# Substitutions in a minibinder against an Abi-like protein

The target was an Abi-like protein from Acidipropionibacterium.

Target sequence: MPNPVPALDAAQAVRWLSAPRYRRYLRVAADDHTLAMETYMWNSRVAAAGIVDVGHLEIAIRNAYDRELSRRYPEWAVDPQSALFQLEQGVQRARAQQHRRNQASLARLSDAKRGLSSRPTHAEVVAVLTFGFWSTLTVGERAPTIWNPILHRAFPKGTGRARVHGLVTSVVKFRNRLAHNEPVFSTRTGLENRLAEVRVLFELIDPDAYFYVAGHSTLGAALDSCPISGLTSATGID

Starting binder: MKRLSKDELADAIINAIIYGNNALLKALLDAHSKDEIKEAFDYGMDEDEKKGFYEYLKEELKDYYEKYKDI

Folding the sequences together gives this model.
């Protein structure tokens, strides 16, 4: 039989979580402190399961994008002669904006390499680039230099850049909310819509991987373990 | 000018700005309602891209800036 979980009183919870976050859980728990803390811990389990599922999507995006980029720019993450992040098109204002984006991408590559061996391989660098690095590749100002000539090929024919960028941006924000343990039952989170966006983007990029991940996901079970009846139904999860 | 889906509209506006095609940009804005333009922006642009749109209008198409500055 597992040992009892230590007690944590309301003042300790306020000190740890801040008053606003603690009161959010207290409110949905009808002022029951024990239930509020159980619901906070439940939210952490849902957030953890969601991070895992989004992480699989991030891997799919990373590898699909690298495959297409590498066809055009072999070894782009490690080759100092690669032109990938030198590409500029349009009038001076647009090219200046693209230049700033290119310099930011090169800085992210440099940062990734510093965390690795003295001669990291292309695959090693790609594997440690953040979701934020990949999400900037579909911005509209890079459409003439990255989406149109290269990245559209990672998606089914006819898939629009704006749709992909909106989905990627939304998924990155959702991942960040999960990482900060924000309440999944908040209307600001919009959990049902966020999960639909994850599914849609995953099915666009790699439907076979999506169905495999969906079969292994623990998110549904985590949601079903909510200690407050109907809490997730009220947020539009149903 | 033919109405575009929100995907197509966002891309067309961005492309017009990238290449400085003010005739196309005016035609796109004239052919769509403010709600359609707002929907396209919310669908396919981040905040920096929206800011860039307003800065472009302010510099290049001032009467259009006044019309759209509150989107």
């Amino acid at each position: 039989m597992p040992n009892p979980v230590p007690a944590l009183d309301a003042a300790q919870a306020v000190r740890w979580l801040s008053a606003p976050r603690y009161r959010r859980y207290l409110r949905v728990a009808a002022d029951d402190h024990t239930l509020a803390m159980e619901t906070y811990m439940w939210n952490s389990r849902v957030a953890a399961a969601g991070i895992v599922d989004v992480g699989h999507l991030e891997i799919a995006i990373r590898n699909a994008y690298d495959r297409e980029l590498s066809r055009r720019y072999p070894e782009w993450a490690v080759d100092p002669q690669s032109a990938l992040f030198q590409l500029e098109q349009g009038v001076q204002r647009a090219r200046a904006q693209q230049h700033r984006r290119n310099q930011a991408s090169l800085a992210r590559l440099s940062d990734a390499k510093r965390g690795l061996s003295s001669r990291p391989t292309h695959a090693e660098v790609v594997a440690v680039l953040t979701f934020g690095f990949w999400s900037t590749l579909t911005v509209g100002e890079r459409a003439p230099t990255i989406w149109n000539p290269i990245l559209h090929r990672a998606f089914p024919k006819g898939t629009g850049r704006a749709r992909v960028h909106g989905l990627v941006t939304s998924v990155v924000k959702f991942r960040n909310r999960l990482a900060h343990n924000e309440p999944v039952f908040s209307t600001r989170t919009g959990l049902e819509n966020r999960l639909a966006e994850v599914r849609v983007l995953f099915e666009l990029i790699d439907p076979d991987a999506y169905f495999y991940v969906a079969g292994h996901s623990t998110l549904g079970a985590a949601l079903d373990s909510c200690p407050i009846s109907g809490l997730t139904s009220a947020t539009g999860i149903d | 000018m033919k109405r575009l889906s929100k995907d197509e509209l966002a891309d067309a506006i961005i492309n017009a700005i990238i290449y400085g095609n003010n005739a196309l940009l005016k035609a796109l804005l004239d052919a769509h309602s403010k709600d359609e333009i707002k929907e396209a922006f919310d669908y396919g642009m981040d905040e920096d891209e929206k800011k860039g749109f307003y800065e472009y209008l302010k510099e290049e198409l001032k009467d259009y800036y006044e019309k759209y500055k509150d989107i």

Nothing was measured at the bench; all structures and effects on binding were computed.

## Mutant 1

Following substitution of Y to N at position 43, D to E at 48 and Y to F at 68, predicted binding was enhanced. Binder E48 formed salt bridges with target R100 and R101, plausibly because it reached farther than aspartate. N43 gave up the tyrosine's packing on target R163, and position 68 stayed off the interface. No substitution was isolated, and all three entered the parent sequence.

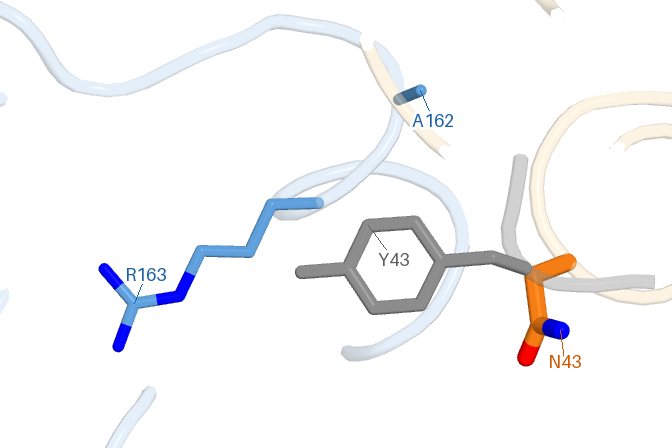
Y to N at position 43 near target A162 and R163, with the old side chain gray, the new one orange and target residues blue. Dashes in these pictures mark polar contacts in a single prediction; the discussion ignores those that don't recur across predictions.

## Mutant 2

With N to I at position 43, the variant's predicted affinity decreased. Isoleucine packed against target A162, which asparagine had only grazed, so the contacts did not explain the loss. The parent sequence was kept.

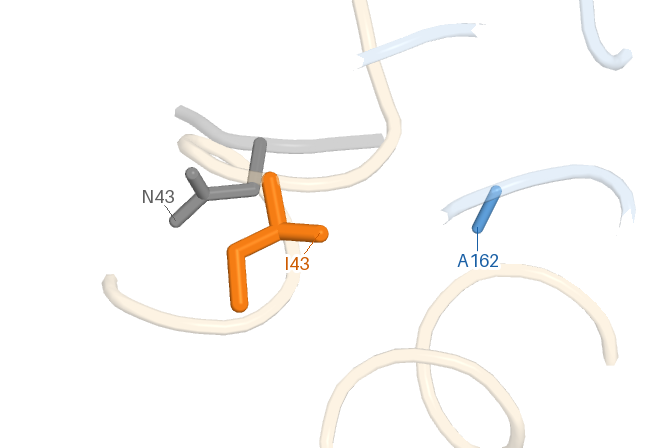
N to I at position 43, with target A162.

## Mutant 3

Three binder substitutions, I to N at position 17, N to F at 43 and K to R at 67, weakened modelled binding. F43 lay against target A162 and R163, while binder D7 lost its packing on R163. N17 still only brushed target V91, and position 67 made no lasting contact. The cost could not be assigned to one substitution, and none was retained.

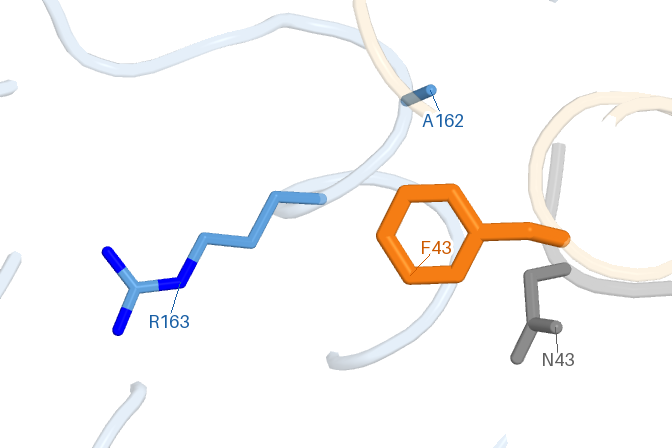
N to F at position 43, with target A162 and R163.

## Mutant 4

Following D to F at position 11, I to L at 18 and N to Q at 43, predicted binding was greatly reduced. The binder shifted to another pose, with L18 against target E197 and V200. It lost the D11 salt bridge to target R161, along with the backbone hydrogen bond from I18 to target V91 and that residue's packing on A94, E141 and P144. Either could have been anchoring the parent sequence, which was kept.

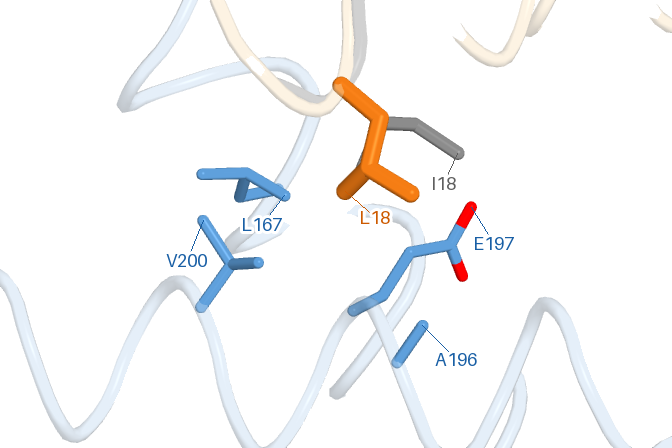
I to L at position 18, with the old binder laid onto the new pose near target L167, A196, E197 and V200.

## Mutant 5

The variant carrying D to E at position 11, G to L at 20 and E to W at 55 fell sharply in predicted affinity. It could not be placed reliably on the target. Glutamate preserved the charge that had paired with target R161, but leucine and tryptophan added bulk near target V91 and R93, so crowding was one possible cause. The mutant was dropped.

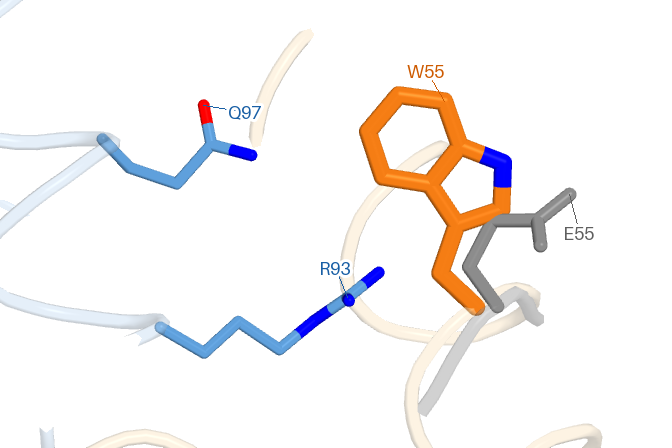
E to W at position 55, laid onto the parent pose near target R93 and Q97.

## Mutant 6

Substituting D to R at position 7, E to N at 49 and E to V at 55 greatly weakened modelled binding. The pose changed, and binder R7 paired with target D238, perhaps because a positive charge suited its former place beside target R163 poorly. N49 lost the glutamate's hydrogen bonds to the backbone of target G140 and E141. The parent sequence stood.

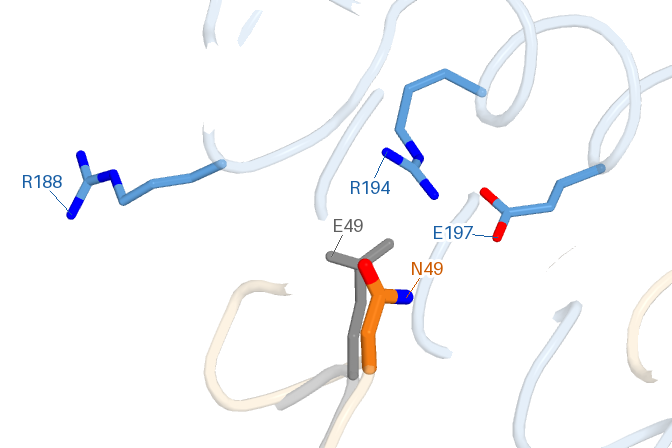
E to N at position 49, with the old binder laid onto the new pose near target R188, R194 and E197.

## Mutant 7

Following E to A at position 55 and Y to N at 56, predicted binding was reduced. Both original residues had only skimmed target R93, and binder E48 lost its salt bridge to target R101, suggesting an indirect effect through the helix they shared. Neither substitution was kept.

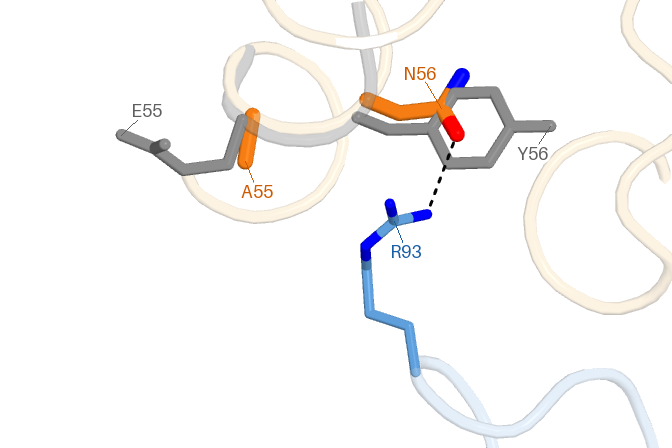
Y to N at position 56 and E to A at 55, with target R93.

## Mutant 8

With A to L at position 10 and G to V at 20, predicted affinity decreased steeply. No dependable pose emerged. As in mutant 5, the binder's loop glycine near target V91 had been replaced, hinting that the loop needed its small size or backbone freedom, although neither mutant isolated it. The pair was discarded.

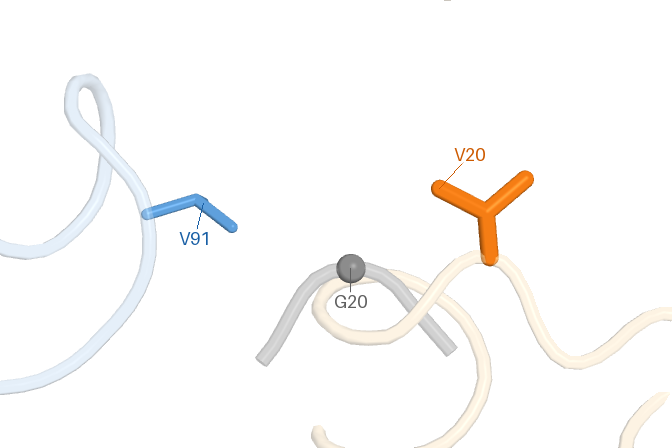
G to V at position 20, laid onto the parent pose near target V91.

## Mutant 9

Changing Y to F at position 19, E to D at 48 and E to Q at 49 weakened modelled binding. The binder docked differently, with F19 on target A196, E197 and V200. Phenylalanine lacked the hydroxyl suited to hydrogen bonding with target Q89, D48 paired with target R161 instead of R100 and R101, and Q49 held no stable contact. Any of these might have mattered, and the parent sequence was retained.

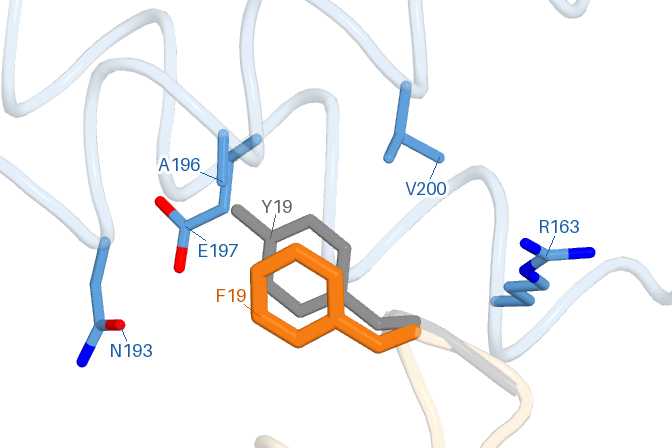
Y to F at position 19, with the old binder laid onto the new pose near target R163, N193, A196, E197 and V200.

## Mutant 10

Following G to F at position 52, predicted binding was enhanced. Glycine had scarcely reached target R93, whereas the ring packed against R93, A94, Q97 and E141. It probably filled vacant space along the nonpolar stems of those long side chains. Binder E48 also gained a hydrogen bond to target Q97, although some contacts elsewhere were lost. This became the parent sequence.

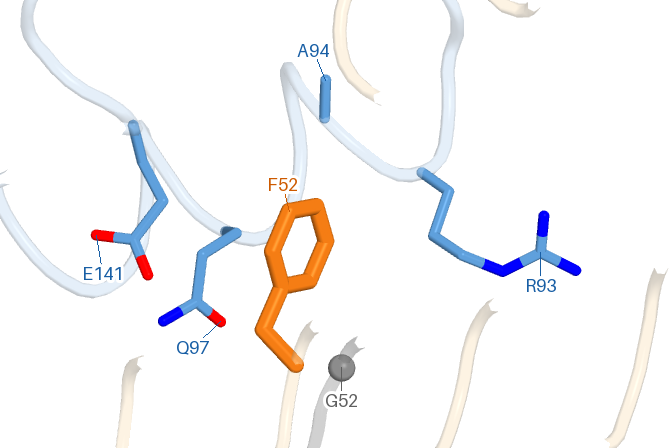
G to F at position 52, with target R93, A94, Q97 and E141.

## Mutant 11

The variant with F to Y at position 52 and E to Y at 59 dropped markedly in predicted affinity. Its placement on the target was uncertain. The added hydroxyl at 52 may have fitted poorly, and Y59 could not reproduce the glutamate's salt bridge to target R93. Neither was carried forward.

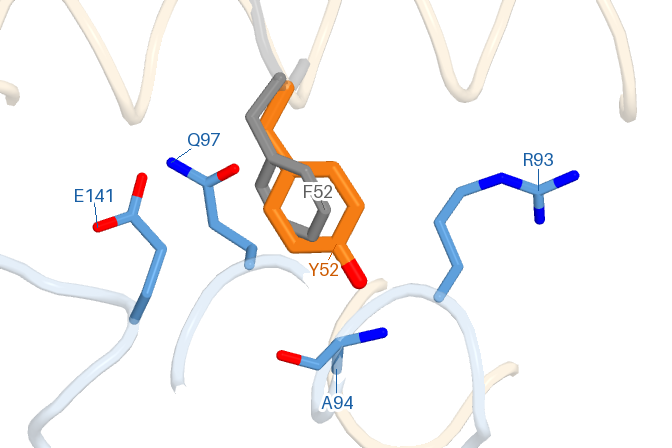
F to Y at position 52, laid onto the parent pose near target R93, A94, Q97 and E141.

## Mutant 12

D to E at position 7 and I to E at 14 in the binder greatly weakened modelled binding. E7 still packed on target A162 and R163, and E14 on G140, while binder E49 lost its hydrogen bond to target H165. Burying a carboxylate where isoleucine had been, close to the target's acidic E141, was a plausible but unisolated cause. The parent sequence was kept.

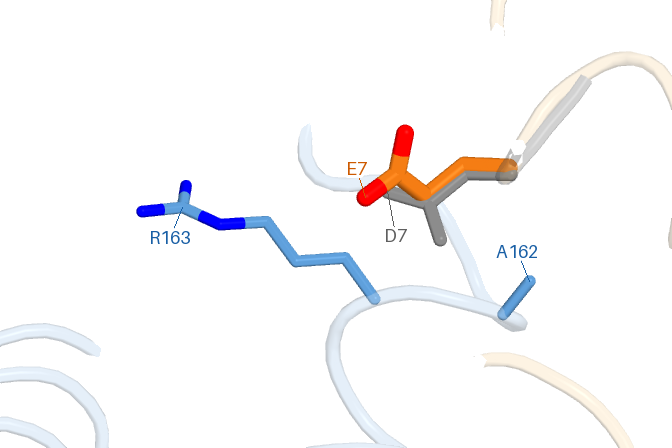
D to E at position 7, with target A162 and R163.

## Mutant 13

Following E to I at position 59, predicted binding was severely reduced. Glutamate had packed against target R93 and formed a salt bridge with it; with isoleucine, no credible pose remained. This single substitution suggested a need for an acid here, consistent with mutant 11, and was not retained.

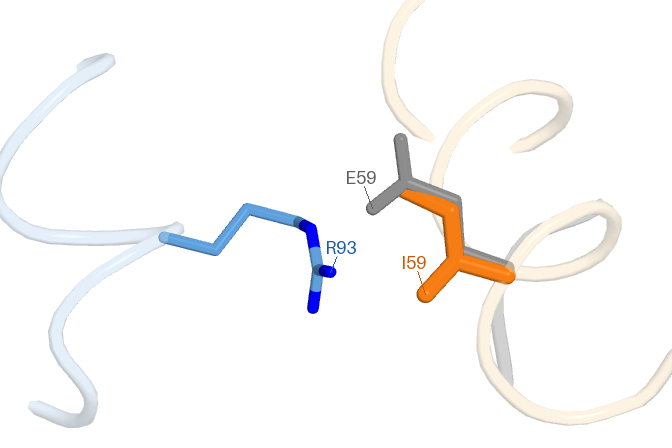
E to I at position 59, laid onto the parent pose near target R93.

## Mutant 14

With E to M at position 49 and F to D at 52, the variant's predicted affinity decreased greatly. D52 gained a salt bridge to target R93 and a hydrogen bond to Q97, but lacked the ring's broad packing. M49 lost the hydrogen bonds to target H165 and the G140 backbone. The new polar contacts apparently could not compensate, and the parent sequence stood.

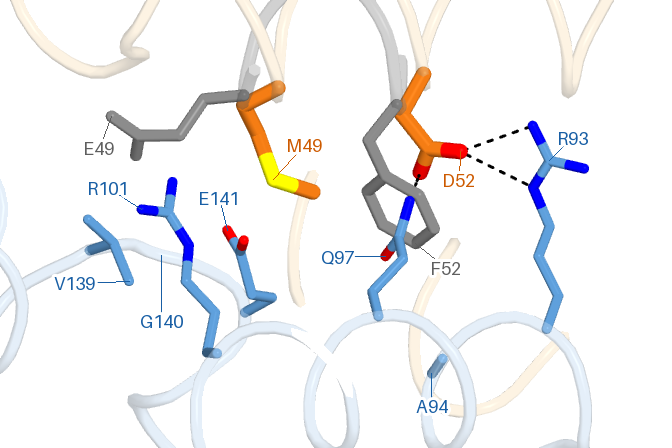
F to D at position 52 and E to M at 49, with target R93, A94, Q97, R101, V139, G140 and E141.

## Mutant 15

A to L at position 10 and N to F at 43 in the binder strengthened modelled binding. L10 packed on target A162 and F43 on A162 and R163, while binder D7 gained hydrogen bonds to the backbone of both. The larger nonpolar side chains probably covered this patch better. Each had appeared in a weaker-ranked mutant, so companion substitutions or the intervening F52 likely mattered. Both were kept.

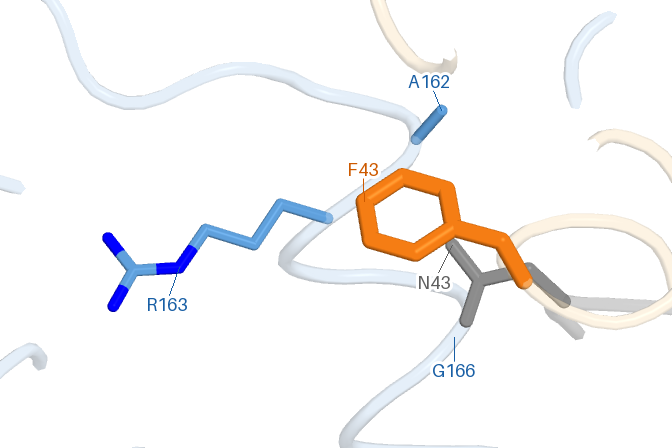
N to F at position 43, with target A162, R163 and G166.

## The final design and the target's preferences

Mutant 15 was the best overall and was predicted to bind far better than the start, with a confidently modelled interface. It carried L10, F43, E48, F52 and F68.

Final binder: MKRLSKDELLDAIINAIIYGNNALLKALLDAHSKDEIKEAFDFGMDEEEKKFFYEYLKEELKDYYEKFKDI

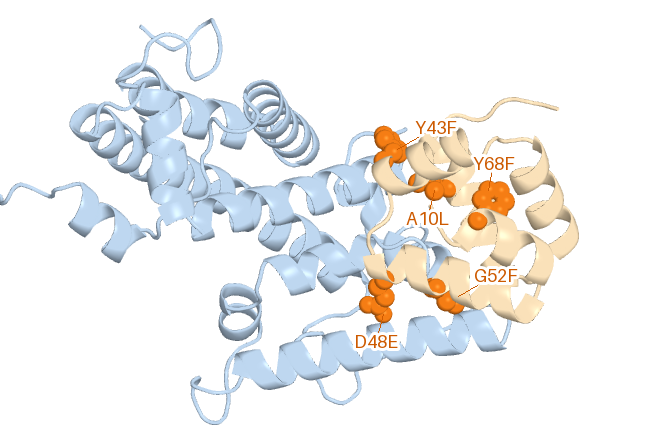
The final complex, with the target pale blue, the binder pale orange and side chains that differ from the start as orange spheres.

The predictions favored nonpolar packing bordered by acids facing the target's arginines. The clearest evidence supported phenylalanine at binder position 52, against target R93, Q97 and E141, and glutamate at 59 beside R93, although binder E60 supplied that salt bridge in the final model. L10 and F43 were favored as a pair over target A162.

Other preferences were inferred from contacts and combined substitutions. Nonpolar I14 and I18 covered target G140, E141 and P144, and Y19 hydrogen bonded to target Q89. Among the binder's acids, D11 paired with target R161, D46 and E48 paired with R101, and D7 and E49 hydrogen bonded to the target backbone.

The predictions disfavored isoleucine at binder position 43 or 59. Less certainly, they argued against replacing G20, placing a charge at 14, exchanging F52 for a polar residue, or removing the acids at 7, 11 and 49.